Scientist: The target is a DUF905 domain-containing protein from Enterobacterales: MKQKIDSIINGRVLKDSVLVKVSSISKYDDHQVEIRDAHTGQLIWRAWDFEPDFEKELERNLKQFLS

The starting antibody Fv is: VH: EVQLVQSGAEVKKPGSSVKVSCKASGGSLSSSALSWVRQAPGQGLEWMGGINAEYGVPNYAQKFQGRVTITADESTSTAYMELSSLRSEDTAVYYCARLLDGGDVASIWGQGTLVTVSS VL: NFMLTQPHSVSESPGKTVTISCTRSSGDIGSAIIYWYQQRPGSAPTTVIYRDEPPKSGVPDRFSGSIDSSSNSASLTISGLKTEDEADYYCQSDHSRTDNGVFGGGTKLTVL

Folding the sequences together gives this model.
């Protein structure tokens, strides 16, 4: 999952107005993706990789920030 | 190994403010989120707010919005929680806590600070 | 925003099994990480469960956690109950769309 998340994120050129961070709990192989405003740090979107339709939702939420 | 050490107990009058400190020792605040949780006598745990040390941006529970200010000083590895316009209902033990840790899921809690609000 | 509802108190005899429930009012509990904390009088809480099992530190394996999607609830189960397990227990769920933490109201476990 981590490699697939990285592929989805790194395959895109994103606006400088956002930061995308992947956090992991390695013992449990749990991964969380956050999209935050780059200037204020305010959370725009976040999900765990075990949530339903996670990959589809990640791609959808990244789309609005494509450069 | 990180330990959280809080400032001592305080007695306050209604309408005043209190500022509780939380110092991290054996580690740094900058790599983790820090929460403030209070517990009134005989009551449950109530999340008040926190600060994401990486971004320096506080987040507050709606109940406390406008009365609580959470800050961090990276140079001293110390976080602060200030609660204003104190009422008797604010009498509680106030904890700082690191509730999530990516490497170890066990929480780290300060020893608690008793704040008593009485006339 | 959501709430976590726990029974106010539960009791059970030594050697038996007790289950403490934690029901989430909105949003799928299965889309969140659930924590359970134990608090003894005069002490800060300690983590006893991350999701379904104790974390790395010294918590007995007779403590376990589970999720029931149909009731949107989590459960803490303590088997082989001991008098030392008498404490207050809190569930916590993260809010995947905010930085807020949410605690349940707490459950007093009495071992008699």
């Amino acid at each position: 999952m981590k490699q697939k998340i990285d592929s989805i994120i790194n395959g895109r050129v994103l606006k400088d107005s956002v930061l995308v961070k992947v956090s992991s709990i390695s013992k449990y192989d749990d991964h969380q993706v956050e999209i935050r405003d780059a200037h204020t740090g305010q959370l725009i979107w976040r999900a765990w990789d075990f949530e339903p339709d996670f990959e589809k939702e990640l791609e959808r939420n990244l789309k609005q920030f494509l450069s | 190994e990180v330990q959280l050490v809080q400032s001592g107990a305080e007695v306050k009058k209604p309408g005043s403010s209190v500022k509780v400190s939380c110092k991290a020792s054996g580690g740094s605040l900058s790599s983790s989120a820090l929460s403030w949780v209070r517990q009134a006598p005989g009551q449950g745990l109530e999340w008040m707010g926190g600060i994401n040390a990486e971004y320096g941006v506080p987040n507050y529970a709606q109940k406390f919005q406008g009365r609580v200010t959470i800050t961090a000083d990276e140079s001293t590895s110390t976080a602060y929680m200030e609660l204003s316009s104190l009422r008797s209902e604010d009498t509680a033990v106030y904890y700082c806590a690191r509730l999530l840790d990516g490497g170890d899921v066990a929480s780290i809690w300060g020893q608690g600070t008793l704040v008593t609000v009485s006339s | 925003n959501f709430m976590l509802t726990q029974p106010h108190s539960v009791s059970e005899s030594p050697g038996k099994t007790v289950t403490i429930s934690c029901t989430r009012s909105s949003g799928d509990i299965g889309s969140a990480i659930i924590y359970w904390y134990q608090q003894r009088p005069g002490s800060a809480p300690t983590t006893v469960i991350y999701r379904d099992e104790p974390p790395k530190s010294g918590v007995p394996d007779r403590f376990s956690g589970s999720i029931d999607s149909s009731s949107n609830s989590a459960s803490l189960t303590i088997s082989g109950l001991k008098t030392e397990d008498e404490a207050d227990y809190y569930c916590q769920s993260d809010h995947s769309r905010t930085d807020n933490g949410v605690f349940g109201g707490g459950t007093k476990l009495t071992v008699l």

How does it sit?

Colleague: The structures and all effects on binding are computed by a model, not measured. HC and LC mark the binder's heavy and light chains, each numbered sequentially; unmarked three-letter residues are the target's. The second HC loop lies against Lys21, Arg36 and Gly41. The LC covers Ile25, Tyr28, Asp30, Trp48 and Phe50, and its third loop hydrogen-bonds to Arg46.

Scientist: What happens with HC G102P and LC D99E?

Colleague: The glycine grazes Ser24, Ile25 and Ser26; the aspartate salt-bridges Arg36 and Arg46 near like-charged Glu34. The variant is predicted to improve binding and becomes the template for further swaps. The proline packs against Ser23 and hydrogen-bonds to Ile25 backbone to backbone, perhaps by stiffening its loop. The glutamate, still near Glu34, bridges only Arg36.

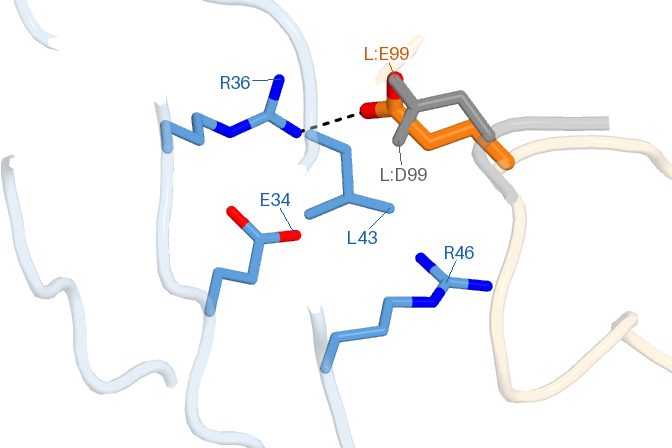
LC D99E with Glu34, Arg36, Leu43 and Arg46; the old side chain is gray, the new orange and target residues blue. In every panel, a dashed line is a polar contact in that particular model; the discussion ignores those that don't recur across predictions.

Scientist: And LC G30M with R97Y?

Colleague: The glycine brushes Phe50; the arginine bonds to Arg46's backbone and pairs with Glu51. This variant is less likely to bind, by the model. It cannot be placed reliably, but tyrosine lacks the charge to complement Glu51, a possible cause.

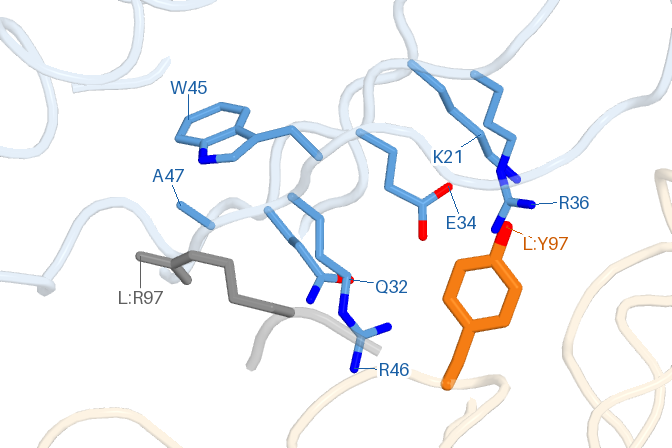
LC R97Y overlaid on the earlier pose, with Trp45, Arg46 and Ala47.

Scientist: What about HC A53T and Y55F?

Colleague: The alanine has no lasting contact; the tyrosine rests on Arg36 and Gly41. The pair is predicted to be beneficial and joins the template. The threonine stays unengaged, while phenylalanine adds Leu19 and Lys21. A ring without the hydroxyl may suit their nonpolar carbons, though neither swap is tested alone.

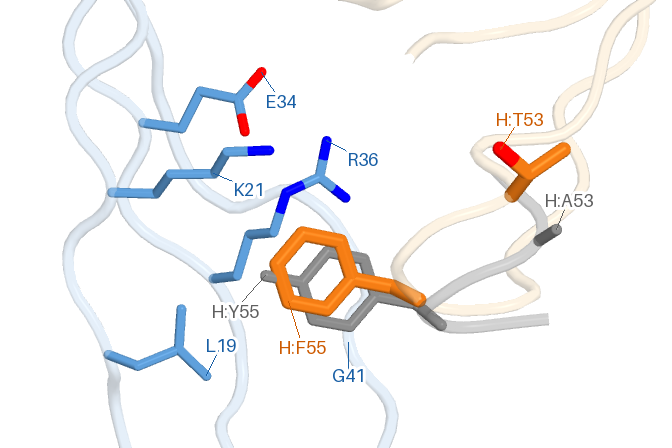
HC Y55F and A53T with Leu19, Lys21, Arg36 and Gly41.

Scientist: HC F55Q and L100V, with LC Y50M and P55M?

Colleague: The phenylalanine covers that patch, and the leucine meets Ile25. The framework tyrosine contacts Ile25 and Tyr28 and hydrogen-bonds to Asp30; the proline skims Tyr28. The variant is far inferior by the score. No dependable pose emerges; removing both rings plausibly costs packing.

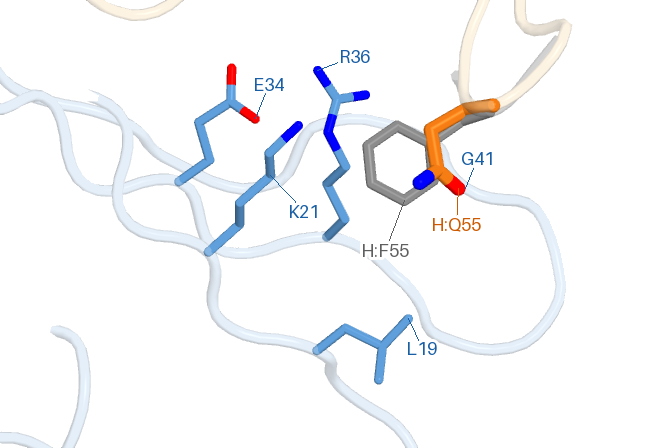
HC F55Q with Leu19, Lys21 and Arg36.

Scientist: How do LC A32G, I33P, E53K and T98S fare?

Colleague: In order, the originals graze Phe50, cover Trp48 and Phe50, lean on Tyr28, and bond through the backbone to Arg46. The set is predicted to improve binding and enters the template. Those contacts persist, LC Pro54's backbone now bonds to Tyr28, and HC Val105 reaches Ile25, suggesting the loops settle differently.

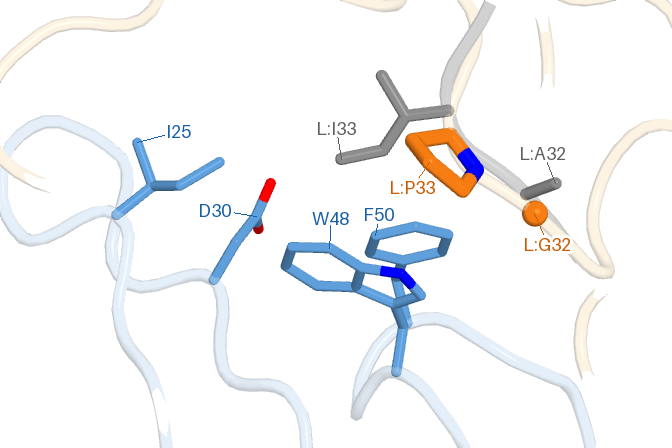
LC I33P and A32G with Trp48 and Phe50.

Scientist: And LC K53V, K56R, H95F and S96G?

Colleague: LC Lys53 rests on Tyr28, LC Lys56 brushes Lys27, and the histidine and serine backbones bond to Arg46. The swaps are predicted to be strongly deleterious. Valine and glycine preserve their contacts and arginine grazes Tyr28, but phenylalanine releases Arg46 and LC Pro54 loses its Tyr28 bond. Disturbed backbone bonding may be responsible.

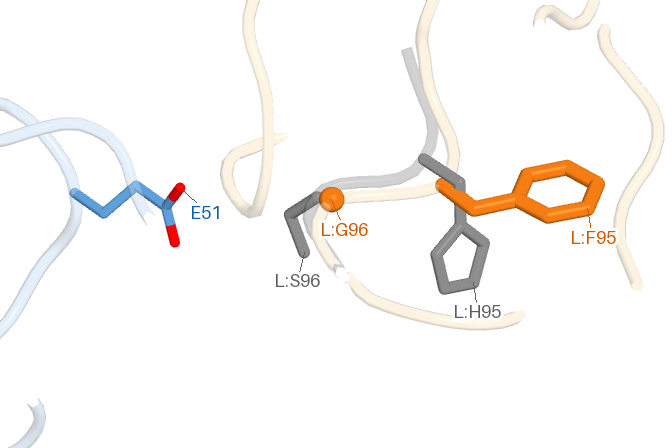
LC S96G and H95F with Glu51.

Scientist: What of HC V57H with LC R51V?

Colleague: The valine sits on Gly41; the arginine salt-bridges Asp30 and lies against Phe50. By the model, this variant is much less likely to bind. Histidine adds Gln42, but the new valine holds neither of the arginine's partners, probably the greater change.

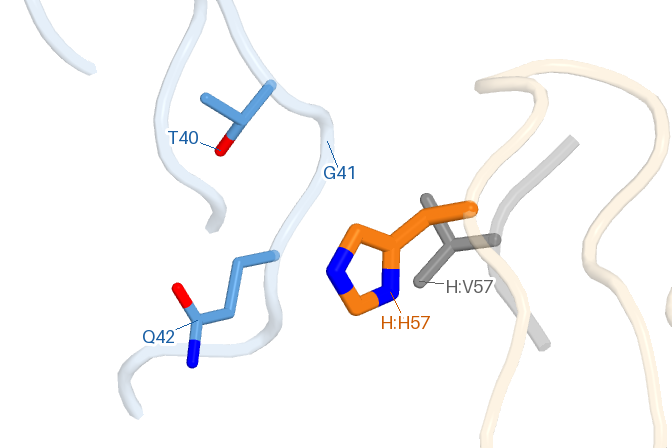
HC V57H with Thr40, Gly41 and Gln42.

Scientist: LC P33F, P54F, K56W and R97K?

Colleague: LC Pro33 covers Trp48 and Phe50, LC Pro54 bonds to Tyr28, the lysine skims Lys27, and the arginine engages Trp45, Arg46 and Glu51. These swaps are predicted to impair binding greatly. LC Phe33 retains the packing and tryptophan meets Tyr28, but the Tyr28 bond goes. The new lysine merely grazes Leu43, suggesting charge alone cannot replace arginine there.

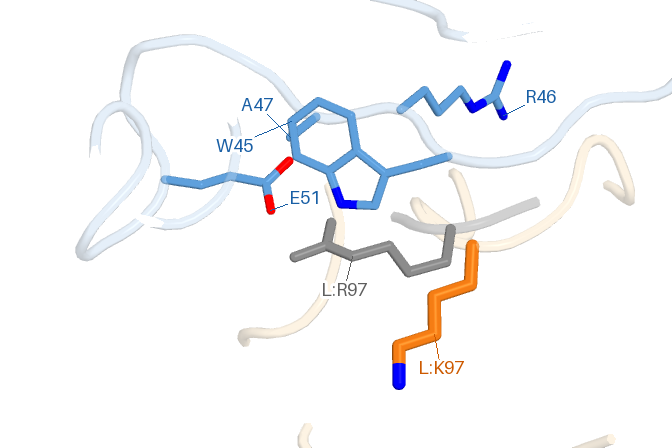
LC R97K with Trp45, Arg46 and Glu51.

Scientist: What about HC F55S and P102L, with LC Y35R and R51H?

Colleague: The phenylalanine covers the Leu19 patch, the proline now only brushes Ser24 through Ser26, the tyrosine lacks steady contact, and the arginine holds Asp30 and Phe50. By the score, the result is far inferior. Its placement is uncertain; losing the HC ring and the Asp30 bridge could both matter.

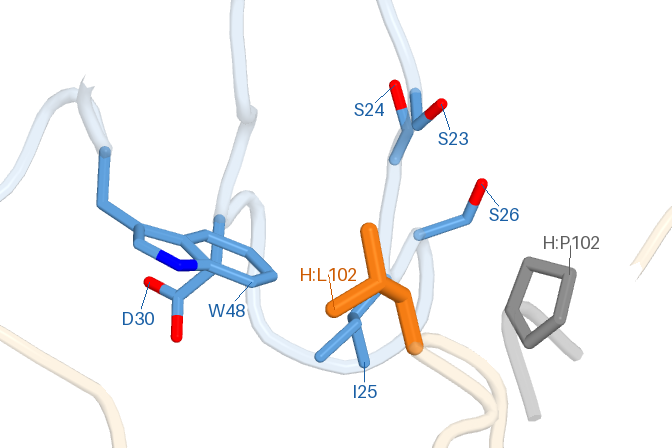
HC P102L overlaid on the earlier pose, with Ser24, Ile25 and Ser26.

Scientist: HC F55D, D104S and V105W, with LC S96Q?

Colleague: Besides the phenylalanine's patch, these involve the aspartate's light touch on Lys27, the valine's packing against Ile25 and Tyr28, and the serine's Arg46 bond. The combination is predicted to be highly deleterious. Tryptophan adds Lys27, but the other HC replacements disengage. Glutamine bonds to Glu51 while LC Arg97 loses that bridge, so competition may compound the lost packing.

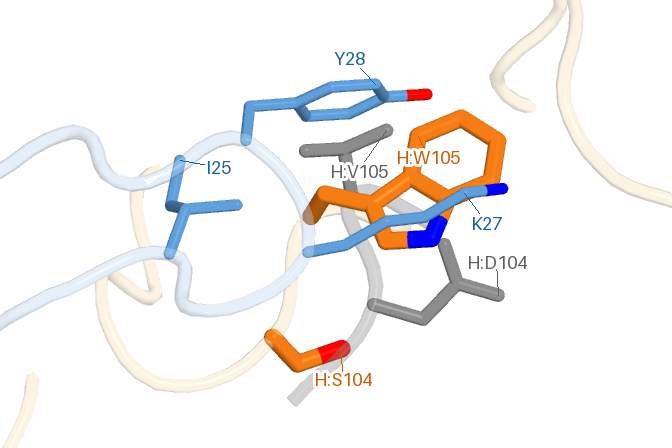
HC V105W and D104S with Ile25, Lys27 and Tyr28.

Scientist: And HC F55Y with LC S31T, G32N and Y50H?

Colleague: The phenylalanine covers its patch, the serine grazes Glu51, the glycine grazes Phe50, and the tyrosine holds Ile25, Tyr28 and Asp30. The model finds this variant much less likely to bind. Threonine changes little and asparagine disengages. Likelier causes are histidine keeping only Ile25 and HC Tyr55 giving up Leu19 and Lys21.

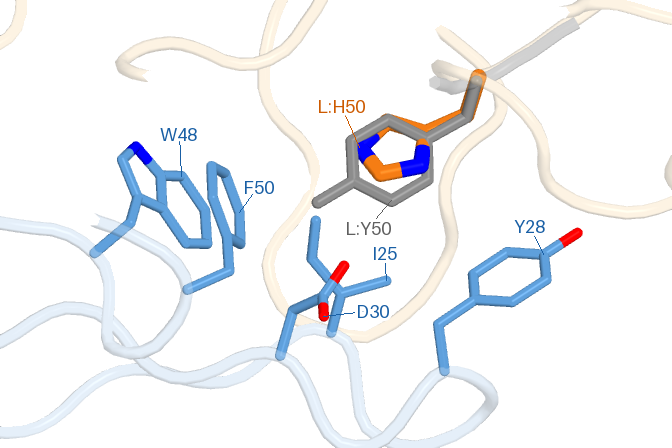
LC Y50H with Ile25, Tyr28 and Asp30.

Scientist: LC R51V with R97E?

Colleague: These arginines pair with Asp30 and Glu51 respectively. Replacing them is predicted to impair binding severely. Valine disengages and glutamate only skims Leu43, presumably because neither complements an acidic partner.

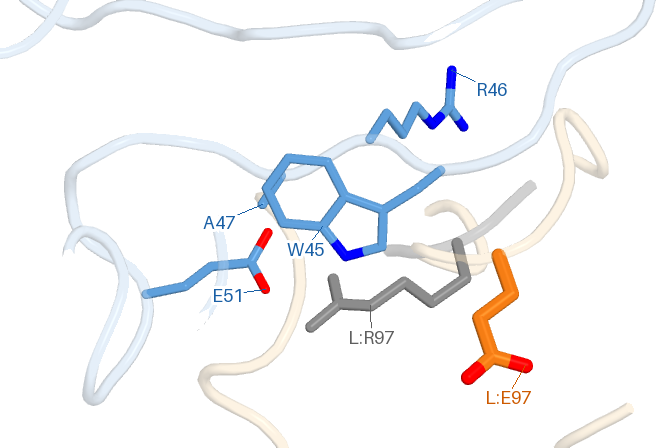
LC R97E with Trp45, Arg46 and Glu51.

Scientist: How about LC G32M, R51M, P54V and S98D?

Colleague: The glycine brushes Phe50, the arginine holds Asp30 and Phe50, and the proline and serine backbones bond to Tyr28 and Arg46 respectively. This variant is far inferior by the score. Without a trustworthy pose, the missing charge opposite Asp30 is only a suspect.

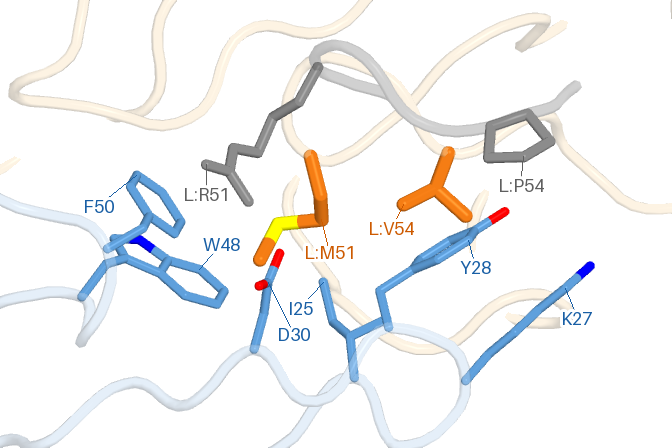
LC R51M and P54V overlaid on the earlier pose, with Tyr28, Asp30 and Phe50.

Scientist: HC N52Y and P102Y, with LC S31K and P33L?

Colleague: The first three lightly touch Arg36, the Ile25 stretch and Glu51 respectively; LC Pro33 covers Trp48 and Phe50. The set is predicted to be deleterious. HC Tyr52 engages Lys21 and Arg36, HC Tyr102 meets Ser23, and lysine meets Glu51 and Pro52. However, leucine misses Phe50 and HC Val105 leaves Ile25 and Tyr28, which may outweigh those gains.

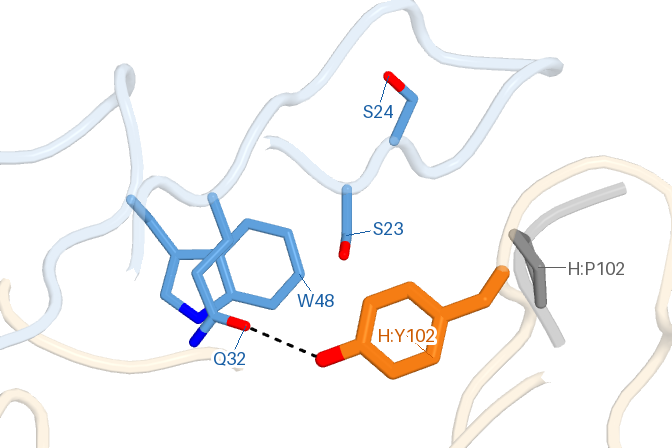
HC P102Y with Ser23, Ser24, Gln32 and Trp48.

Scientist: What do LC D94Q and H95Y do?

Colleague: Both originals hold Arg46, the aspartate by a salt bridge and the histidine through its backbone. The variant is much less likely to bind, by the model. Its pose is unresolved, but neutralizing Arg46's partner is a plausible cause.

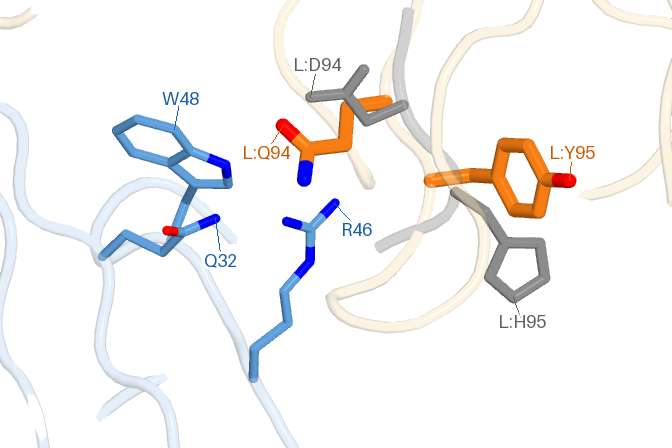
LC H95Y and D94Q overlaid on the earlier pose, with Gln32, Arg46 and Trp48.

Scientist: HC D104S with LC R51K, S96R and R97Q?

Colleague: The aspartate skims Lys27, the serine bonds to Arg46, and the arginines bridge Asp30 and Glu51. Together the swaps are predicted to impair binding. The new serine disengages, lysine keeps Asp30 but loses Phe50, and glutamine only brushes Leu43. LC Arg96 takes over Glu51 and Arg46's backbone, perhaps compensating in part.

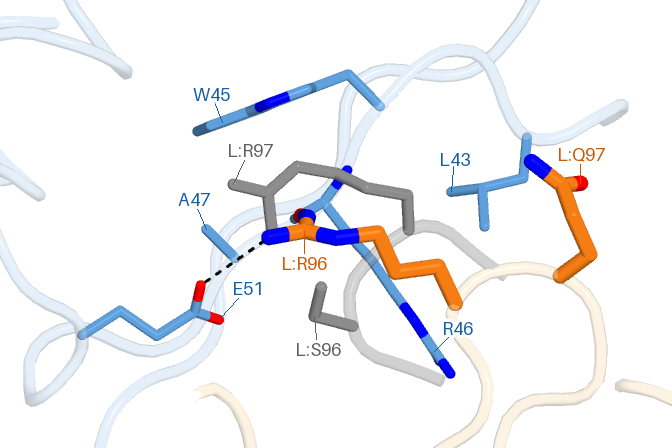
LC S96R and R97Q with Leu43, Trp45, Arg46 and Glu51.

Scientist: And HC V105A with LC G30R, D94E and S98T?

Colleague: The valine contacts Ile25 and Tyr28, the glycine grazes Phe50 through Pro52, and the aspartate and serine hold Arg46. Superior by the score, this becomes the template. Alanine keeps only Ile25, and threonine retains the Arg46 bond. Arginine packs against Pro52, while the longer glutamate bridges Arg46 and also hydrogen-bonds to Trp48; either gain could contribute.

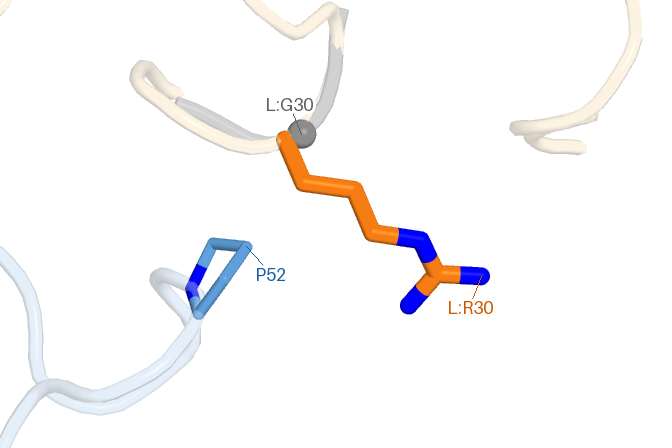
LC G30R with Pro52.

Scientist: LC P33V, Y50W, E94D and S96D?

Colleague: The proline covers Trp48 and Phe50; the tyrosine holds Ile25, Tyr28 and Asp30; the glutamate engages Arg46 and Trp48; the serine now just skims Arg46 and Glu51. The variant is predicted to be strongly deleterious. Yet all those residues remain in touch and tryptophan adds Trp48, so the contacts do not explain it.

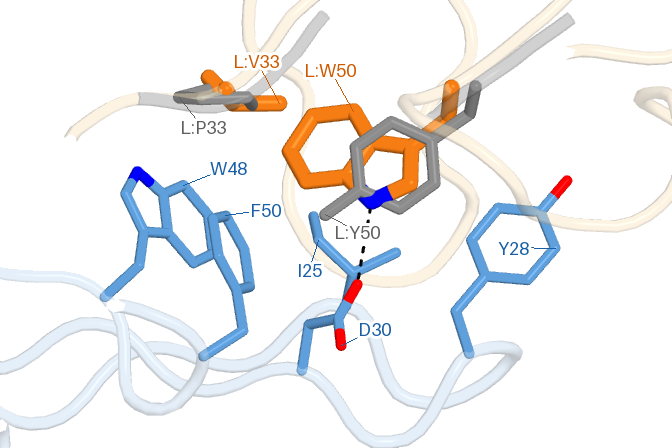
LC Y50W and P33V with Ile25, Tyr28, Asp30, Trp48 and Phe50.

Scientist: Which design is best overall?

Colleague: The template carrying HC A53T, Y55F, G102P and V105A with LC G30R, A32G, I33P, E53K, D94E and D99E. It is far superior to the start by the score, and its predicted interface is moderately confident. Its sequence is: VH: EVQLVQSGAEVKKPGSSVKVSCKASGGSLSSSALSWVRQAPGQGLEWMGGINTEFGVPNYAQKFQGRVTITADESTSTAYMELSSLRSEDTAVYYCARLLDPGDAASIWGQGTLVTVSS VL: NFMLTQPHSVSESPGKTVTISCTRSSGDIRSGPIYWYQQRPGSAPTTVIYRDKPPKSGVPDRFSGSIDSSSNSASLTISGLKTEDEADYYCQSEHSRTENGVFGGGTKLTVL

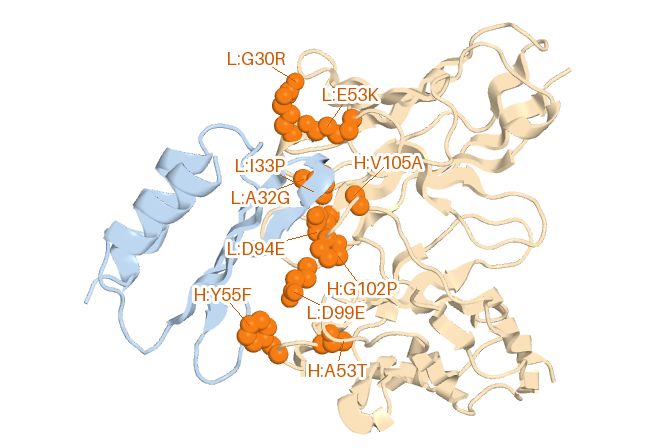
The final complex, target pale blue and binder pale orange, with side chains that differ from the start as orange spheres.

Scientist: So what does this target want?

Colleague: The predictions favor complementary charges: LC Arg51 opposite Asp30, LC Arg97 opposite Glu51, and acids at LC 94, LC 99 and HC 54 for Arg46, Arg36 and Lys21. They also favor HC Phe55 against Leu19, compact LC Pro33 on Trp48 and Phe50, LC Tyr50 across Ile25, Tyr28 and Asp30, and backbone bonds from the third LC loop to Arg46. They argue against replacing those arginines, putting polar residues at HC 55, or adding bulk merely to gain contacts. Because the swaps come in groups, each single-position preference remains an inference.